Substitutions in an antibody Fv directed at an archaeal MaoC-like protein

The surface that the binder covers on this archaeal MaoC-like domain-containing protein runs from a lysine-rich helix, across neighbouring loops bearing hydrophobic side chains, to a mostly polar patch near the end of the chain. The binder is an antibody Fv. All structures and outcomes here are computed, so any statement about binding is a prediction and not a measurement.

Target sequence: MRYEDFKIGYKGEFSMTITEEKNKQFGDLVGDHNPVHFDEKRMKKSIFGRRATNGFLTESIIGSTLVKMFTSEDSIVIALKKEIKLMAPVFIGDTITATVTVKGTYPEKQRLLCDAIVKKQDAAEVVKAEFLVKILEV

Starting design: VH: EVQLVESGGGLVQPGGSLRLSCAASGFDITDHWMHWVRQAPGKGLEWVAAIWADDGDTYYADSVKGRFTISADTSKNTAYLQMNSLRAEDTAVYYCSRSGDGNALDVWGQGTLVTVSS VL: DIQMTQSPSSLSASVGDRVTITCRASQDILFFLAWYQQKPGKAPKLLIYSASSLQSGVPSRFSGSRSGTDFTLTISSLQPEDFATYYCQQGYSLRITFGQGTKVEIK

The two are predicted to dock like this:
Amino acid sequence: MRYEDFKIGYKGEFSMTITEEKNKQFGDLVGDHNPVHFDEKRMKKSIFGRRATNGFLTESIIGSTLVKMFTSEDSIVIALKKEIKLMAPVFIGDTITATVTVKGTYPEKQRLLCDAIVKKQDAAEVVKAEFLVKILEV
Amino acid sequence: EVQLVESGGGLVQPGGSLRLSCAASGFDITDHWMHWVRQAPGKGLEWVAAIWADDGDTYYADSVKGRFTISADTSKNTAYLQMNSLRAEDTAVYYCSRSGDGNALDVWGQGTLVTVSS
Amino acid sequence: DIQMTQSPSSLSASVGDRVTITCRASQDILFFLAWYQQKPGKAPKLLIYSASSLQSGVPSRFSGSRSGTDFTLTISSLQPEDFATYYCQQGYSLRITFGQGTKVEIK
């Protein structure tokens, strides 16, 4: 597909289950060992009641969705700008699904404005986002 | 099975004392905030007190502070509410509950009725 | 303490109706909001925690949402067993507080 094929309303999805291993691997990879994500004893007493997973890990699957929607033999997608709201916690064992929808087009620079939402298996909204992306034709 | 069972309710005169018990099974009370929540007849829910049994940290509603004491015996997996200087407005069903995710109360006992009257 | 204001105080609806109950916090509580169902003579039952997460064993017709300090419990298709009083509860403070309740009656 090429830029002109990506119409308003074009949509894609991607799902991931948050495992203990993913929580640890993400923290190790980026050096984020915040007690909110790792200290079970401290978090049990807190108003969270248990560890919350990293919000950056949760939002990362929007990137996977963008690649699935826009990257092909004809095109590459590049994120230019994002605005992220973390709406609710995600816990180990949750399955999260990102849905991305094209809501605007800027043909002069071959950019798209996309809405994204990430939901848990019970339909709880955990991320709302807006992405400005560029389509590079190859 | 996770369960909470309250006991110790009854009829007591104003100014009297009563001790409620909350026996927990299927989980360790040191992993949760244990709460007492009361409901006067025909009224809504009113939070009373909380304890973190592991270190004894406590919180009280202003309406009961100085009169009620929440405590726990971790060897018996049981929380208690000692109620002193009881008043007619303390008449309620008293529920025991535990904290879960997001500081919600995910397990409740059946409740025990306390009636304070002359 | 944080005040939780529920509306309406009561409502009547038919089986199959979409029912909405709202709860407003007196200050920002982030997502630390729970919803409970209580039937006469019974203990409250947790339905929703963290504003929008469904408690295990709760039917999927129940959902929760948040807009700032306004929170909504929705029953998408009311069933006869949903006759009950519903309470919201903030958990942002260890001194938790409840809304005054909303009684739902089936026509």

Binder residues carry the prefix H: for the heavy chain or L: for the light chain, while target residues have none. Numbering is sequential along each chain and follows no antibody convention.

In the starting model, the heavy chain meets the helical K44 and K45 with aspartates and tryptophans. CDR-H3 hydrogen bonds to the backbone of I47 and F48 and forms a salt bridge with R50. Hydrophobic light-chain residues cover I47, F48, A88 and P89, and CDR-L2 reaches the patch from K120 to A124. Each trial is compared with the reference, the best design so far, which is initially the starting design.

The first trial substitutes F to M at position L:31, in CDR-L1, and ranks far lower. The phenylalanine spans F48, A88 and P89, whereas methionine keeps only P89. Although L:S53 gains a hydrogen bond to D122, CDR-H3 loses its backbone bonds to I47 and F48, and L:S50 leaves P89. A flexible chain probably bridges these loops less well than a flat ring.

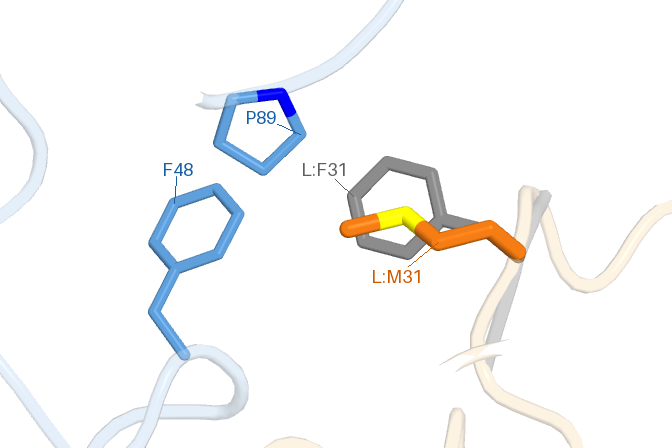
F to M at L:31 near F48 and P89, with the old binder laid onto the new pose, the old side chain gray, the new one orange and target residues blue. Here and below, any dashes link polar atoms that lie close in one sampled model; only those that persist from model to model count as bonds in the text.

Substituting S to G at position L:53, in CDR-L2, leaves the ranking about the same. The serine's hydrogen bond to K120 disappears, and glycine only grazes D122 and A124. That bond seems to contribute little, but the reference keeps serine.

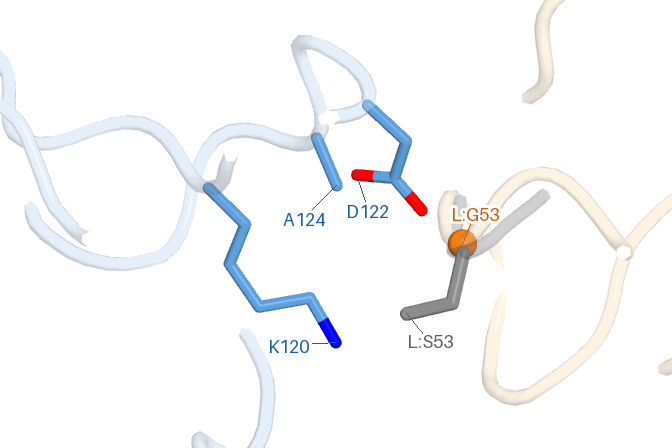
S to G at L:53, shown with K120, D122 and A124.

With Y replacing the neighbouring ring, F to Y at position L:32, the design ranks far lower. The phenylalanine lies against I47 and F48, and the variant cannot be placed reliably on the target. There are thus no new contacts to examine, though a hydroxyl could plausibly crowd this hydrophobic spot or be buried without a partner.

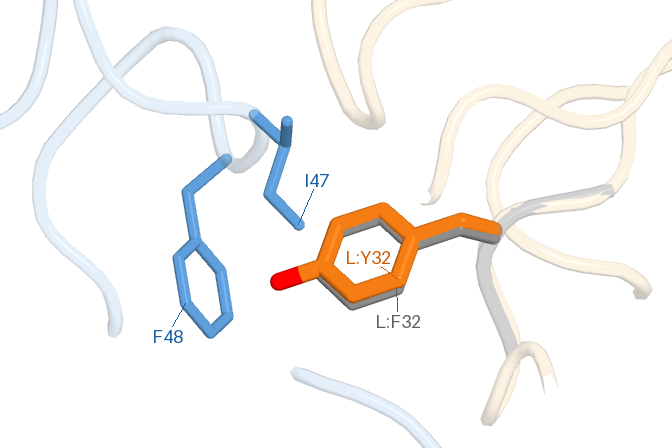
F to Y at L:32 beside I47 and F48, with the variant laid onto the earlier pose.

The next trial, D to N at position H:101 in CDR-H3, ranks about level with the reference. Asparagine still rests against R50 but lacks the charge for a salt bridge, and L:S52 loses contact with A124. The charge pair appears dispensable, perhaps because water competes for it.

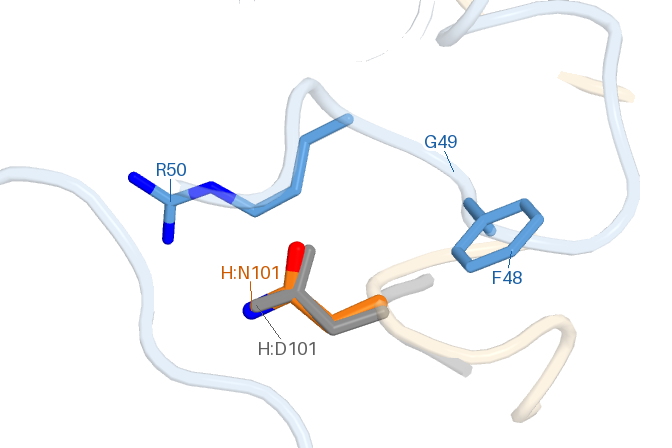
D to N at H:101, shown with F48, G49 and R50.

Changing L to F at position L:94, in CDR-L3, gives a design that ranks higher. Leucine touches only I47, while the larger ring also reaches S46, probably covering more of the loop. This variant becomes the reference.

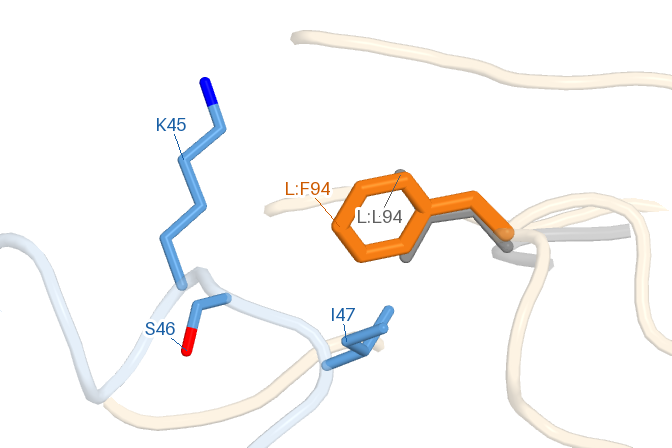
L to F at L:94, shown with K45, S46 and I47.

On this background, F to M at position L:31 is tried again and ranks lower. Methionine holds A88 and P89 this time, and the drop is less severe. Both methionine variants lose the contact with F48, which suggests that reaching it is an important part of the ring's role.

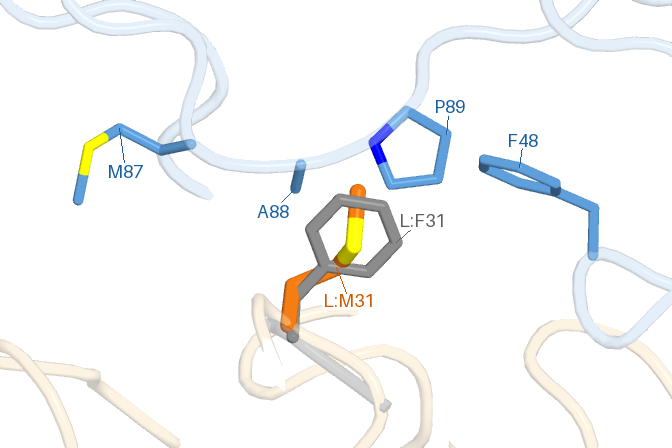
F to M at L:31, shown with F48, M87, A88 and P89.

The substitution W to Y at position H:52, in CDR-H2, makes little difference to the ranking. Tryptophan lies against both K44 and K45, and tyrosine against K45 alone. Aromatic faces suit the long aliphatic part of lysine, and the smaller ring appears sufficient. The reference is unchanged.

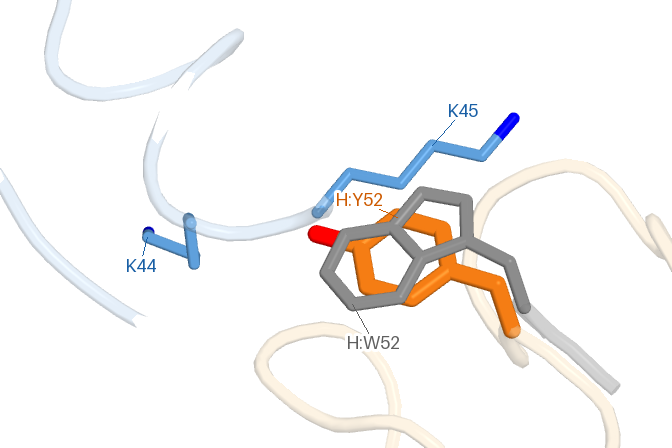
W to Y at H:52, shown with K44 and K45.

A combined trial makes D to E at position H:31, W to Y at H:52, G to P at H:102 and F to Y at L:94, and ranks lower. The glutamate in CDR-H1 only brushes K44, where aspartate forms a salt bridge, and H:Y52 again keeps just K45. Proline contacts F48 and F91 but gives up glycine's backbone hydrogen bond to F48, consistent with its lack of an amide hydrogen. L:Y94 retains the ring's packing and adds a hydrogen bond to the K45 backbone, while H:D101 gains contact with G49. The lost polar contacts may outweigh these gains, but no single substitution can be blamed.

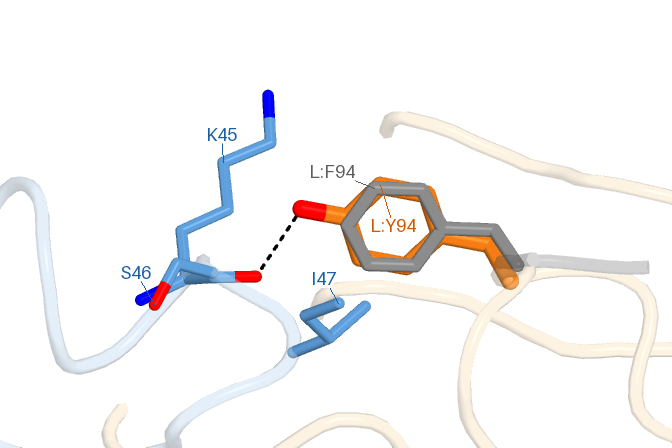
F to Y at L:94, shown with K45, S46 and I47.

For S to N at position L:50, in CDR-L2, the ranking is essentially unchanged. Both small polar residues rest against P89, whose ring offers no hydrogen-bonding partner for the new amide. Serine stays.

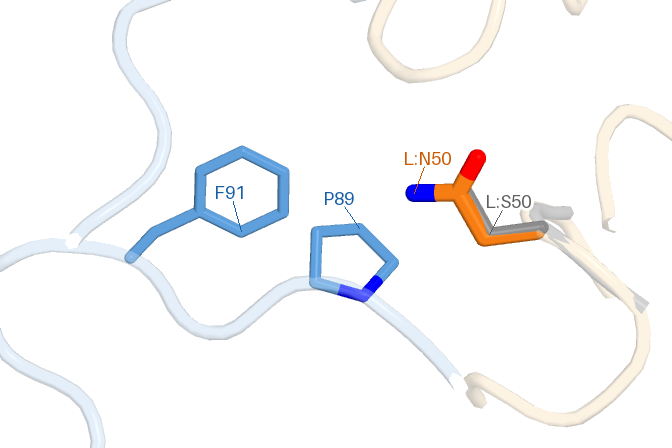
S to N at L:50, shown with P89 and F91.

The variant with W to D at position H:52 ranks far lower. The packing against K44 and K45 gives way to a complex with no dependable geometry. Although an acid might seem suited to lysines, H:D55 and H:D57 already pair with K45. Since tyrosine is tolerated, the likely need here is an aromatic surface, and a further negative charge may also repel its neighbours.

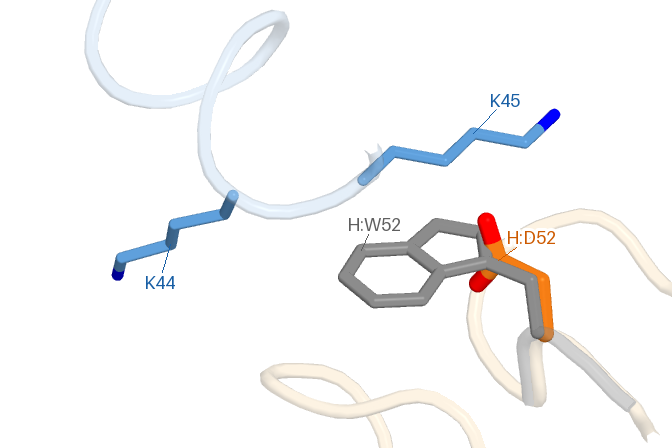
W to D at H:52 beside K44 and K45, with the variant laid onto the earlier pose.

Another trial joins G to R at position H:100, N to W at H:103, L to N at L:54 and Y to R at L:92; it ranks far lower. In the reference, H:N103 packs against I47 and bonds to its backbone, and L:L54 engages D122. H:G100 lies lightly against F48 and G49, as L:Y92 does against I47. The variant yields no trustworthy pose. Added bulk in CDR-H3, or arginines facing an already basic surface, could be responsible, but these effects cannot be separated.

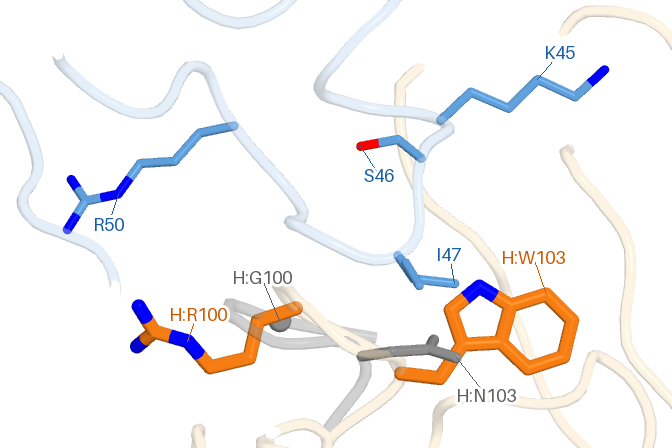
N to W at H:103 and G to R at H:100 near K45, S46, I47 and R50, with the variant laid onto the earlier pose.

Substituting S to V at position L:52, in CDR-L2, ranks on a par with the reference. Valine touches A124 just as serine does, so the added hydrophobicity seems to find no further partner. It is not retained.

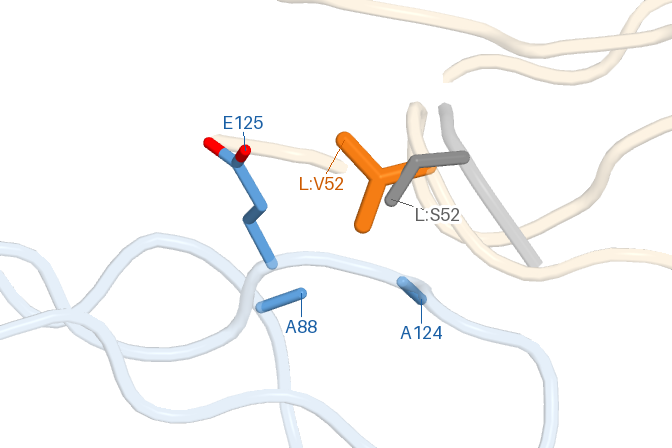
S to V at L:52, shown with A88, A124 and E125.

Together, D to E at position H:101, G to A at H:102, D to A at H:106 and F to Y at L:94 rank about the same as the reference. Glutamate preserves the salt bridge to R50, alanine preserves the backbone bond to F48, and neither residue at H:106 holds a stable contact with the target. L:Y94 again bonds to the K45 backbone, while H:D31 loses its salt bridge to K44. The gain and loss may offset each other, and none of these substitutions is carried forward.

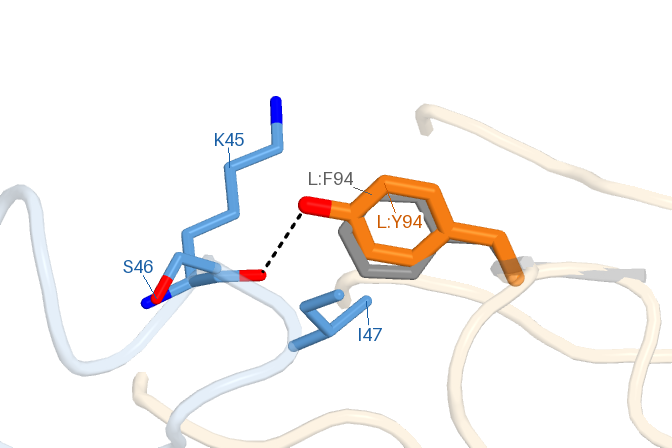
F to Y at L:94, shown with K45, S46 and I47.

A design combining W to Y at position H:52, G to V at H:102, S to T at L:52 and Y to I at L:92 ranks higher. Valine keeps the backbone bond to F48 and adds hydrophobic contact with F91, a pairing that neither proline nor alanine provides. H:Y52 retains K45 but not K44, L:T52 stays against A124, and L:I92 skims I47 as tyrosine does; L:S50 loses contact with P89. Valine is a plausible contributor, but it is never tested alone, so the gain belongs to the set. All four substitutions enter the reference.

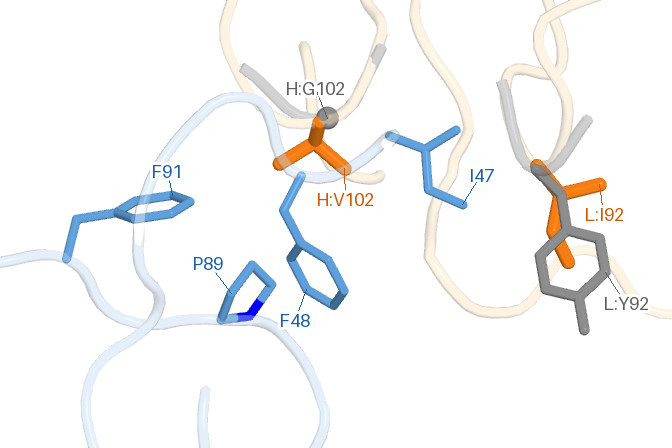
G to V at H:102 and Y to I at L:92, shown with I47, F48, P89 and F91.

Revisited in this reference, S to G at position L:53 ranks higher and is kept. Again the serine's bond to K120 is lost and glycine scarcely meets D122 and A124, but now the surroundings adjust. The framework residue L:Y49 hydrogen bonds to K120, H:D101 reaches F91 and H:V102 reaches P89, while L:L54 gives up its earlier contacts with D122. Removing the side chain may let the Fv settle differently. Because the same substitution is neutral in the starting design, its benefit appears to depend on the background.

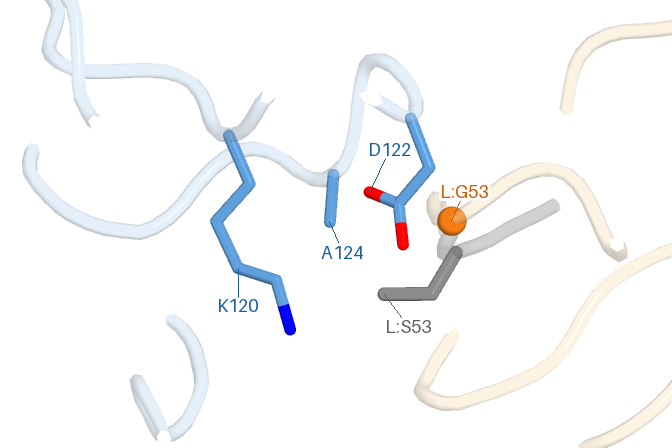
S to G at L:53, shown with K120, D122 and A124.

This variant is the best design overall and ranks far higher than the start, with a confidently predicted interface. It carries H:Y52, H:V102, L:T52, L:G53, L:I92 and L:F94. In its model, L:F31 also reaches M87, L:T52 bonds to the E125 backbone, and D122 is held by L:Y49 and by a bond between its backbone and that of L:L54.

Final design: VH: EVQLVESGGGLVQPGGSLRLSCAASGFDITDHWMHWVRQAPGKGLEWVAAIYADDGDTYYADSVKGRFTISADTSKNTAYLQMNSLRAEDTAVYYCSRSGDVNALDVWGQGTLVTVSS VL: DIQMTQSPSSLSASVGDRVTITCRASQDILFFLAWYQQKPGKAPKLLIYSATGLQSGVPSRFSGSRSGTDFTLTISSLQPEDFATYYCQQGISFRITFGQGTKVEIK

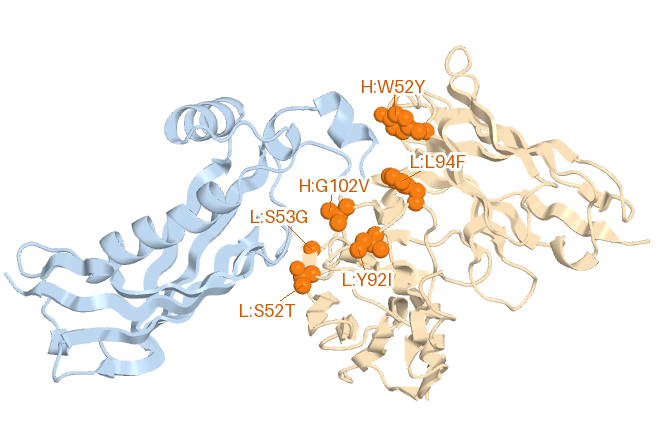
The whole final complex, with the target pale blue, the binder pale orange and side chains that differ from the start as orange spheres.

The predictions favor a binder that covers the hydrophobic loops around I47, F48 and P89 with rings: phenylalanine at L:31 and L:32, and phenylalanine over leucine at L:94. At the helical lysines they favor tryptophan or tyrosine at H:52, in a setting where H:W33 packs against K45 and aspartates at H:31, H:55 and H:57 supply the opposing charge. The best-ranked design keeps the backbone bonds from CDR-H3 to I47 and F48, with valine at H:102 reaching P89 and F91, and has glycine at L:53, which helps only in the later background. The charge at H:101 and the small side chains at L:50 and L:52 appear more forgiving. The predictions disfavor methionine at L:31, tyrosine at L:32 and aspartate at H:52 and, less certainly because they appear only in combinations, proline at H:102 and bulky or basic additions around CDR-H3.